User: Which surface of the target, a BolA family transcriptional regulator, does this antibody Fv cover?

Target: MSSAPNPRVALIQAALQGLAPVSLDVVDESHKHAGHEGARDGRGHFAVDIVSEVFAGLAPLARHRRVFAAVGSLMQTDIHALSIKARTPAEAGL

Starting Fv: VH: QVQLVQSGAEVKKPGASVKVSCKASGYTFTSYFLHWVRQAPGQGLEWMGYIFALANITKYNEKFKGKATMTSDTSASTAYMELSSLRSDDTAVYYCARDGEDNVALAYWGQGTTVTVSS VL: DIVMTQSPSTLSASVGDRVTITCKASQSISKYLAWYQQKPGKAPKLLISDASSLQSGVPSRFSGSGSGTEFTLTISSLQPDDFATYFCQQDDSTPFTFGQGTKLEIK

Predicted starting complex, target first:
């Protein structure tokens, strides 16, 4: 008896596979921001914890740009705010 | 080629406001961070903030919150910075700059806009 | 805020000299350090990103090194075009702070 998959989480997870993650966790945090101006436009708040070698050598802001580019048009249709933790496997102890 | 062309010099009185523009060409405007940097006369460089239109993100240096407002018009590939309640110590050259491909170093710079605030 | 401290503030040198400018960060910034050159009345020009990566079109006499808290910019054989002010900037975390600058003057 599992609940139905969150379709927005699934879309974000699929989009982020392009970054070849060795670990990927996407959490819908929209309920924590109920009443926030962004929540009123029907788009959600999400947290991403992603581990990938593609971040090696990149400054933190450059890592965020890679994640934003991968989610692409979801930033206009489904995502109001995206909280990003982006690490290499080495940084994550892997 | 990447170009950032800024609006012309401005002379303002204290209490006024000014809006500086930065028109981008030669790249996909929404896909890169566009930064603002100021340089007061005879002084060093000071990072003011950035805008990233793809994700609808603006980040300010706390020093400039309430002074600067950064916006963009994606259909015109143009960034704007408005300075409000101008004071004489807002006199500076204001630059827009774009980050690089794989780093956030400021690879491309506008020519600068001189804003002079005097009574 | 991460404080970036450059030394020296002013450097007098002759054409052909080897010069070194240092930049110290108040906390580790890994390799996330850029170097810029600025001539009077002009916008800064990026020379080096990620501590040691030479920007396209920058002469090979420029080099950068360092990681953590201490970084250097070296000009191996100073040319007339190199007399300018040099800035470091950390791009590890916002606000992306600059050093105060080093003015390189002809001796």
């Amino acid at each position: 008896m599992s609940s139905a998959p969150n379709p927005r989480v699934a879309l974000i997870q699929a989009a982020l596979q392009g970054l070849a993650p060795v670990s990927l966790d996407v959490v819908d945090e929209s309920h924590k921001h109920a009443g926030h101006e962004g929540a009123r436009d029907g788009r959600g708040h999400f947290a991403v914890d992603i581990v990938s070698e593609v971040f090696a050598g990149l400054a933190p802001l450059a890592r965020h740009r890679r994640v934003f580019a991968a989610v692409g048009s979801l930033m206009q249709t489904d995502i109001h705010a995206l909280s990003i933790k982006a690490r290499t496997p080495a940084e994550a102890g892997l | 080629q990447v170009q950032l062309v800024q609006s012309g010099a401005e002379v303002k009185k204290p209490g006024a406001s000014v809006k500086v523009s930065c028109k981008a060409s030669g790249y996909t405007f929404t896909s890169y961070f566009l930064h603002w940097v100021r340089q007061a006369p005879g002084q060093g460089l000071e990072w003011m903030g950035y805008i990233f239109a793809l994700a609808n993100i603006t980040k300010y240096n706390e020093k400039f919150k309430g002074k600067a407002t950064m916006t963009s018009d994606t259909s015109a590939s143009t960034a704007y910075m408005e300075l409000s309640s101008l004071r004489s110590d807002d006199t500076a050259v204001y630059y827009c700059a774009r980050d690089g491909e794989d780093n956030v170093a400021l690879a491309y710079w506008g020519q600068g806009t001189t804003v002079t605030v005097s009574s | 805020d991460i404080v970036m401290t450059q030394s020296p503030s002013t450097l007098s040198a002759s054409v052909g000299d080897r010069v070194t400018i240092t930049c110290k960060a108040s906390q580790s910034i890994s390799k996330y350090l850029a170097w810029y050159q600025q001539k009077p009345g002009k916008a800064p020009k990026l020379l080096i990103s990620d501590a040691s990566s030479l920007q396209s079109g920058v002469p090979s006499r420029f080099s950068g090194s360092g990681s953590g808290t201490e970084f250097t910019l070296t000009i191996s054989s100073l040319q007339p075009d190199d007399f300018a002010t040099y800035f470091c900037q950390q791009d590890d975390s916002t606000p992306f702070t600059f050093g105060q600058g080093t003015k390189l003057e002809i001796k």

Advisor: It covers a helical face bearing Leu61, Arg65 and Phe68, along with the preceding loop. All structures and effects on binding here are a model's estimates, not measurements. Binder residues carry H: or L: for the heavy or light chain, target residues have no prefix, and numbering is sequential along each chain.

User: True or false: compared with the starting design, H:p.Ser31Thr with H:p.Glu101Asp changes binding very little.

Advisor: False; predicted binding deteriorates. Originally, H:Ser31 grazes Arg65 and H:Glu101 makes a backbone hydrogen bond to it. The variant cannot be placed reliably on the target, so its contacts offer no explanation. The starting Fv remains the working design.

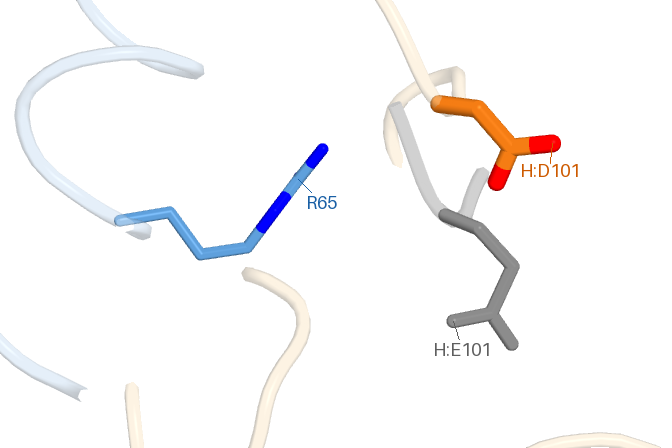
H:p.Glu101Asp beside target Arg65, with the old side chain gray, the new one orange and the target residue blue. Dashes in these pictures mark polar contacts in a single prediction; the text counts only contacts that most of the models share.

User: Suppose H:p.Ile57Glu and L:p.Tyr32His were present. Would this be a poorer binder?

Advisor: No, a far better one in the prediction, and both swaps enter the working design. H:Ile57 lies against Phe68, whereas the glutamate rests on His64 and hydrogen bonds to it. H:Phe33 and H:Phe52 also gain contact with His64. L:Tyr32 covers Leu58, Ala59 and Pro60 and hydrogen bonds to the Leu58 backbone; the smaller histidine keeps only Ala59. A polar partner for His64 plausibly outweighs that loss, though neither swap is tested alone.

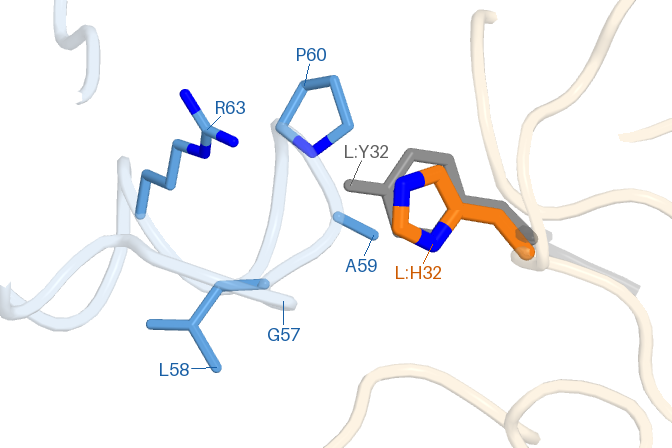
L:p.Tyr32His beside target Gly57, Leu58, Ala59, Pro60 and Arg63.

User: Is H:p.Ser31Leu bad news for binding?

Advisor: No, neither good nor bad, as modelled. Serine and leucine alike only brush Arg65 from this CDR-H1 position, so the extra hydrophobic bulk seems to find nothing to cover. The serine stays.

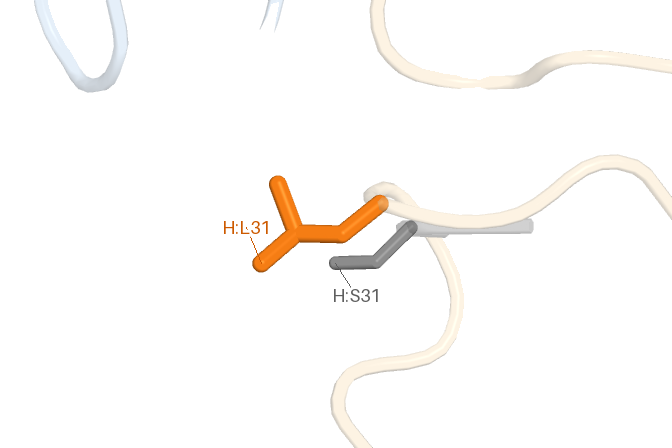
H:p.Ser31Leu, with no target residue near enough to draw.

User: Any binding benefit from H:p.Leu54Lys?

Advisor: None; it is a predicted liability and is dropped. In CDR-H2, H:Leu54 nestles against Phe68 and Met75. Lysine keeps only Phe68, and H:Glu57 stops packing against His64. A charged tip probably suits this greasy patch less well than a branched hydrocarbon does.

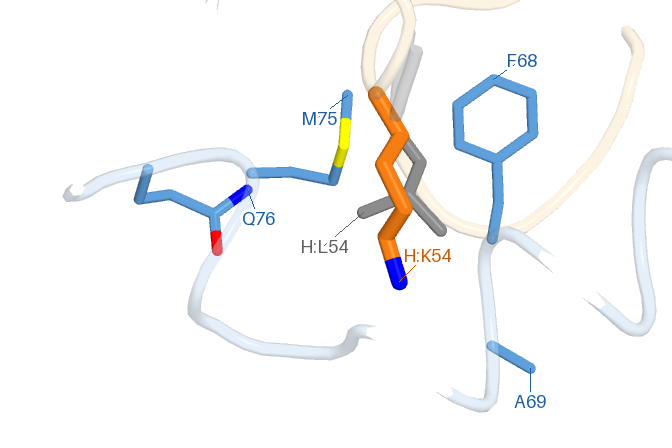
H:p.Leu54Lys among target Phe68, Ala69, Met75 and Gln76.

User: True or false: H:p.Phe52Leu makes little difference to binding.

Advisor: False; computed binding weakens, so the phenylalanine stays. Its ring spans His64, Arg65 and Phe68, while leucine reaches only Phe68. Hydrophobicity alone appears insufficient here: a broad, flat side chain can bridge neighbouring turns of the helix.

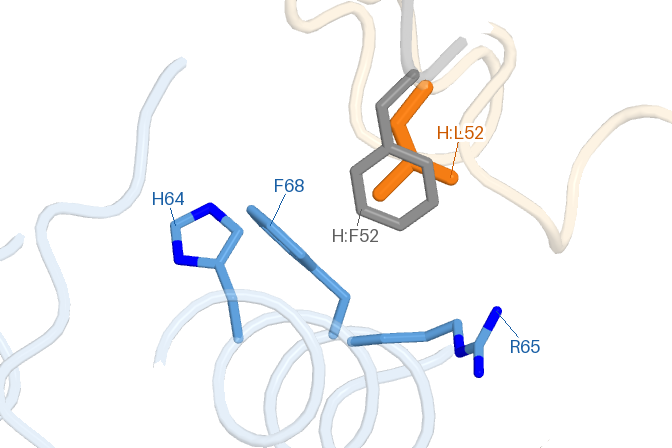
H:p.Phe52Leu facing target His64, Arg65 and Phe68.

User: With L:p.His32Met, would the Fv bind more poorly?

Advisor: Yes, it is expected to. The CDR-L1 histidine sits against Ala59, and methionine touches Leu58 as well, so the contacts do not explain the decline. A flexible chain may cost more to hold still than a compact ring. The working design keeps histidine.

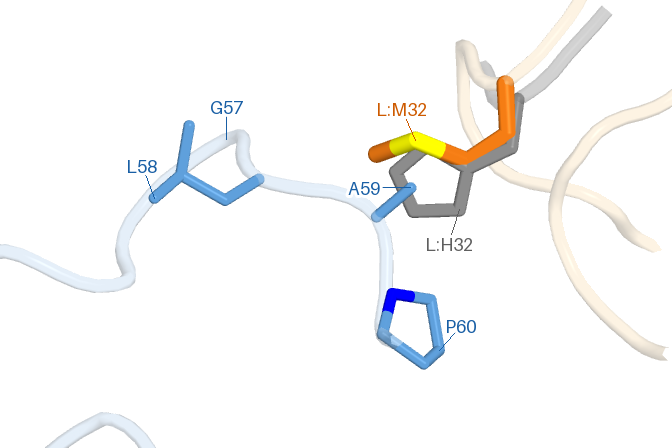
L:p.His32Met beside target Gly57, Leu58, Ala59 and Pro60.

User: Is H:p.Asp99Gln together with L:p.Phe96Val bad news?

Advisor: Yes, bad news for predicted binding, and neither is kept. H:Asp99 in CDR-H3 forms a salt bridge with Arg65, which neutral glutamine hardly reaches. L:Phe96 leans on Leu61, while the smaller valine has no stable contact. H:Ser31 gains a backbone hydrogen bond to Arg65, but H:Gly100 loses its own, and H:Glu57 loses its packing with His64. Lost charge pairing, lost hydrophobic cover or both could be responsible.

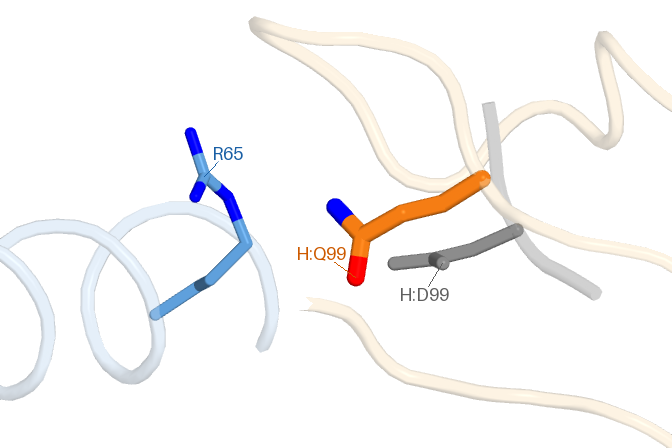
H:p.Asp99Gln next to target Arg65.

User: Any benefit from H:p.Phe33Leu plus H:p.Glu57Met?

Advisor: None; the pair is a large liability in the model. H:Phe33 touches Leu61, His64 and Arg65, and leucine lets go of His64. Methionine cannot reproduce the glutamate's hydrogen bond to His64 and settles on Phe68. H:Phe52 also leaves His64, although H:Asp99 adds packing against Arg65. Abandoning that histidine is a likely cause, and both swaps are discarded.

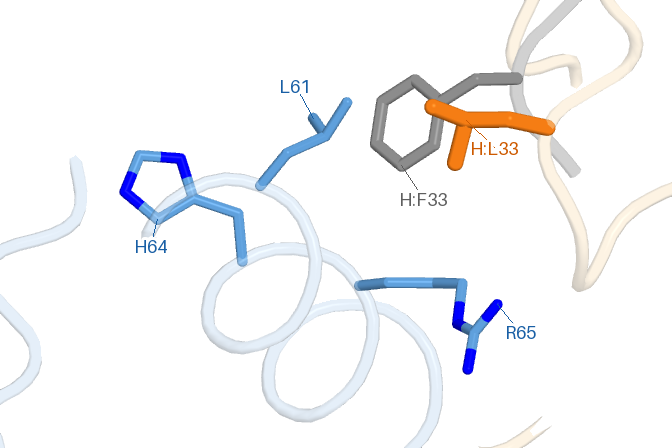
H:p.Phe33Leu facing target Leu61, His64 and Arg65.

User: True or false: H:p.Leu54Phe with H:p.Glu101Pro leaves binding much as it is.

Advisor: False; predicted binding deteriorates sharply. Phenylalanine adds Gly72 to the leucine's contacts with Phe68 and Met75, and proline preserves the backbone hydrogen bond to Arg65. Elsewhere, however, H:Tyr32 comes off Arg65, and H:Phe33 and H:Phe52 come off His64. The larger ring or the constrained proline may shift how the loops sit. Neither is adopted.

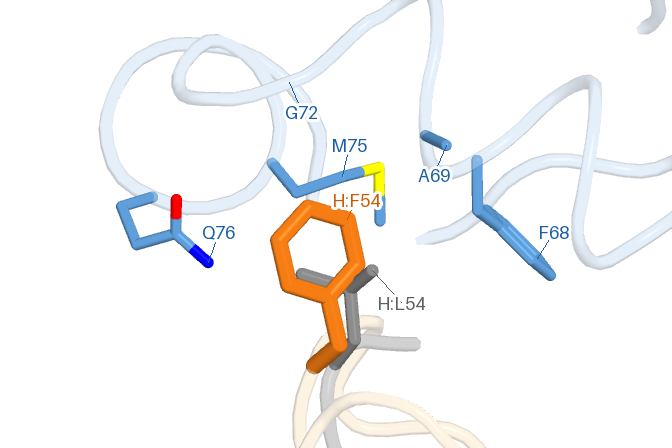
H:p.Leu54Phe among target Phe68, Ala69, Gly72, Met75 and Gln76.

User: Suppose the variant carries H:p.Tyr50Met and L:p.His32Lys. Is it a poorer binder?

Advisor: Yes, a far poorer one by prediction. In the working design, H:Tyr50 lies against Leu61 and L:His32 against Ala59; the variant has no trustworthy bound arrangement. Replacing both rings with flexible chains may remove surfaces that help seat the Fv, but their effects cannot be separated. Both rings stay.

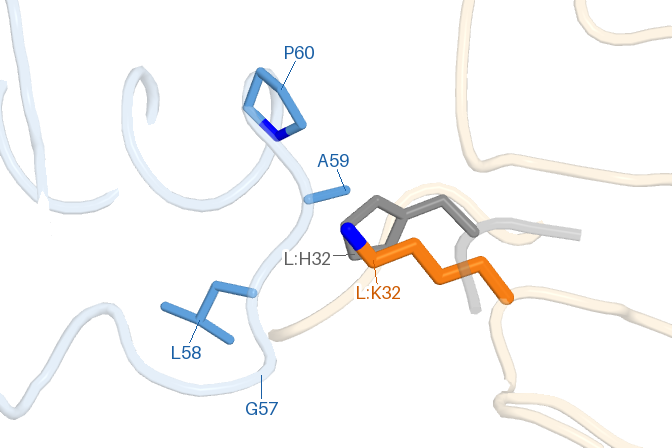
L:p.His32Lys beside target Gly57, Leu58, Ala59 and Pro60.

User: Does H:p.Ala55Met with H:p.Gly100Asp spell trouble for binding?

Advisor: Yes, serious trouble is predicted, and the pair is dropped. H:Ala55 touches just Phe68, while methionine extends to Met75, Ala81 and Leu82 too. Aspartate retains the glycine's backbone hydrogen bond to Arg65. Yet H:Phe33 loses His64 and Arg65, and H:Phe52 loses His64. New contacts at the edge apparently cannot make up for a disturbed centre.

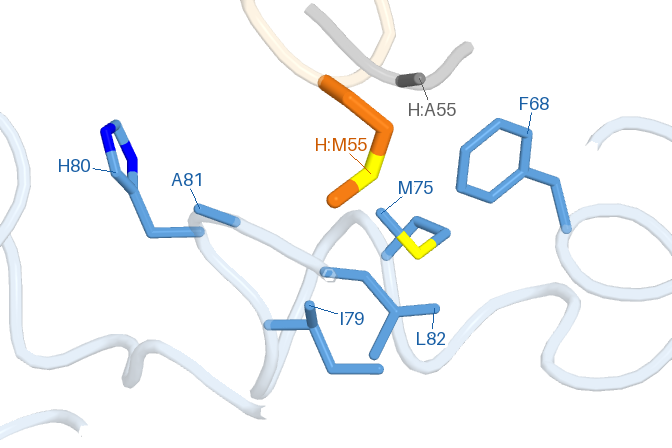
H:p.Ala55Met among target Phe68, Met75, Ile79, His80, Ala81 and Leu82.

User: Any gain from H:p.Asp99Arg?

Advisor: None; it is a severe computed liability. The aspartate pairs with Arg65, and with arginine in its place the model finds no dependable way to seat the Fv. Putting a positive charge opposite another probably turns attraction into repulsion, and the longer chain may also crowd the site. Aspartate stays.

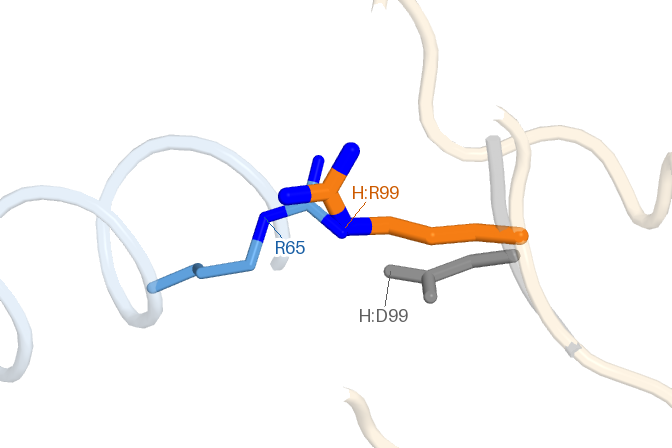
H:p.Asp99Arg laid onto the working design's pose, beside target Arg65.

User: True or false: H:p.Gly100Ala changes binding very little.

Advisor: False; predicted binding improves, and alanine joins the working design. Both residues make a backbone hydrogen bond to Arg65, so the contacts do not account for the gain. Alanine allows fewer backbone conformations than glycine and might steady CDR-H3, without the bulk and charge of the aspartate tried earlier.

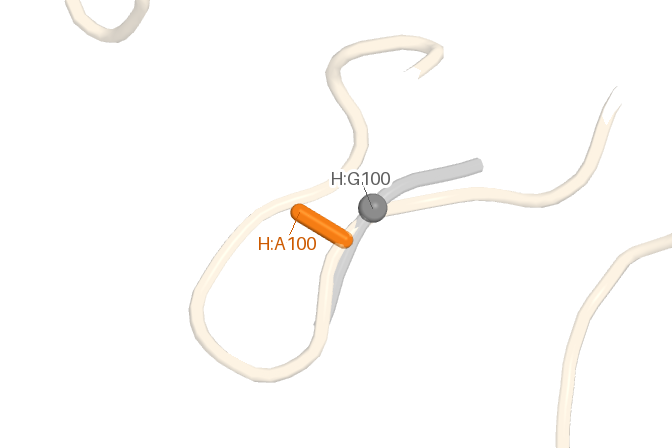
H:p.Gly100Ala, with no target residue within drawing range.

User: If H:p.Ser31Glu were present, would binding be poorer?

Advisor: No, it is modelled as about as good as before. Glutamate, like serine, only skims Arg65 and forms no salt bridge. An opposite charge nearby seems to achieve little without suitable geometry. Serine is retained.

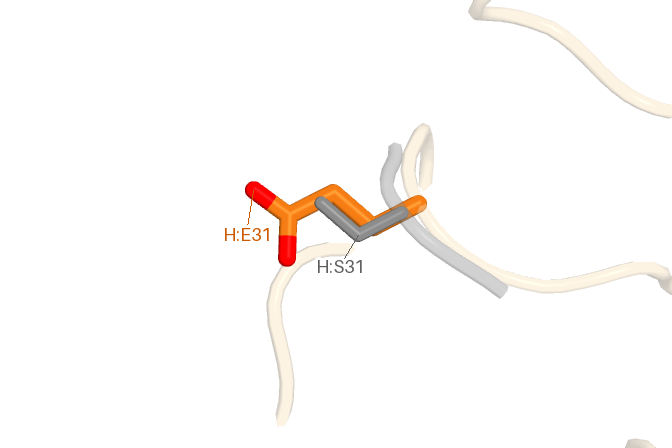
H:p.Ser31Glu, with no target residue close enough to show.

User: With H:Ala100 now next door, is H:p.Asp99Arg bad news?

Advisor: Yes, very bad news again in the prediction. The swap removes the acidic partner of Arg65, and the variant's placement is once more uncertain. The neighbouring alanine does not appear to relieve the presumed charge conflict, so the working design is unchanged.

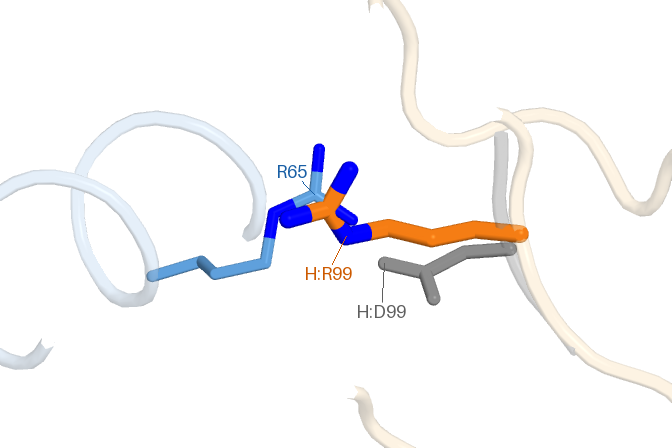
H:p.Asp99Arg superimposed on the working design's pose, with target Arg65.

User: Any binding benefit from H:p.Phe52Tyr and H:p.Asn103Leu?

Advisor: None; together they are an expected liability. Tyrosine keeps the phenylalanine's contacts with Arg65 and Phe68 but loses His64. H:Asn103 has a backbone hydrogen bond to Arg65, whereas leucine merely grazes it and Ala62. H:Glu101 also loses its backbone bond to Arg65. A new salt bridge from H:Asp102 to Arg66 seemingly fails to compensate, and neither swap is kept.

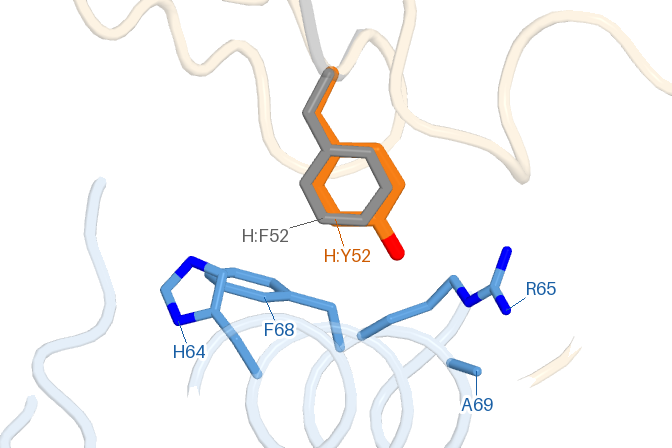
H:p.Phe52Tyr facing target His64, Arg65, Phe68 and Ala69.

User: True or false: H:p.Asp102Glu with L:p.Thr94Leu hardly alters binding.

Advisor: False; modelled binding improves, and both are carried forward. Either acid only brushes Leu58 and Arg65. In CDR-L3, L:Thr94 has no consistent contact, while leucine just reaches Leu61. Extra hydrophobic cover there could help, but so faint a contact explains little, and the credit belongs to the pair.

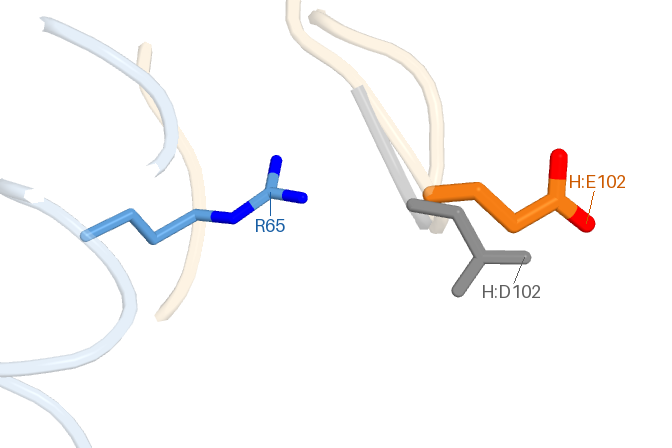
H:p.Asp102Glu near target Arg65.

User: Suppose H:p.Tyr50Arg and H:p.Phe52Leu were present. Would the Fv be a poorer binder?

Advisor: Yes, a far poorer one as computed, so neither is adopted. H:Tyr50 covers Leu61, and H:Phe52 spans His64, Arg65 and Phe68; no convincing complex emerges for the variant. The leucine swap is already unfavourable alone in an earlier background, and arginine may add to the damage by bringing charge against Leu61.

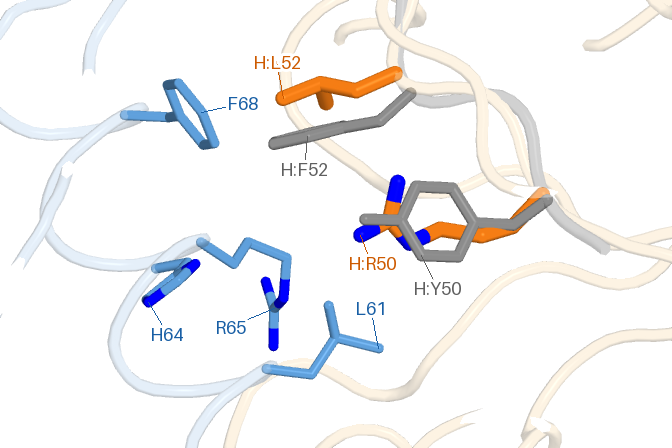
H:p.Phe52Leu and H:p.Tyr50Arg with target Leu61, His64, Arg65 and Phe68.

User: Which design comes out best overall?

Advisor: The one carrying H:p.Ile57Glu, H:p.Gly100Ala, H:p.Asp102Glu, L:p.Tyr32His and L:p.Thr94Leu. It is predicted to bind far better than the starting Fv, with a confidently modelled interface.

Its sequence: VH: QVQLVQSGAEVKKPGASVKVSCKASGYTFTSYFLHWVRQAPGQGLEWMGYIFALANETKYNEKFKGKATMTSDTSASTAYMELSSLRSDDTAVYYCARDAEENVALAYWGQGTTVTVSS VL: DIVMTQSPSTLSASVGDRVTITCKASQSISKHLAWYQQKPGKAPKLLISDASSLQSGVPSRFSGSGSGTEFTLTISSLQPDDFATYFCQQDDSLPFTFGQGTKLEIK

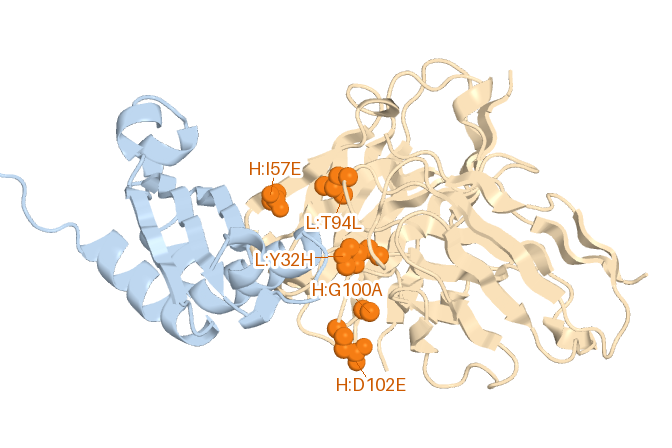
The whole final complex, with the target pale blue, the binder pale orange and side chains that differ from the start as orange spheres.

User: What does this target want from a binder?

Advisor: The predictions favour a close fit around Leu61, His64, Arg65 and Phe68. Arg65 is best served by an acid, H:Asp99, with backbone hydrogen bonds from the small H:Ala100 and from H:Glu101. His64 suits a hydrogen-bonding partner, H:Glu57, flanked by the rings of H:Phe33 and H:Phe52. Leu61 takes aromatic and hydrophobic cover from H:Tyr50, H:Val104 and L:Phe96, while the patch of Phe68 and Met75 suits modest nonpolar residues, H:Leu54 and H:Ala55. At the rim, L:His32 is preferred to methionine, H:Glu102 and L:Leu94 help as a pair, and H:Ser31 accepts leucine or glutamate without gain.

The predictions argue against positive charge facing Arg65 or the hydrophobic patches, against trading the central rings for aliphatic chains, and against added peripheral contact that comes at the expense of His64 and Arg65.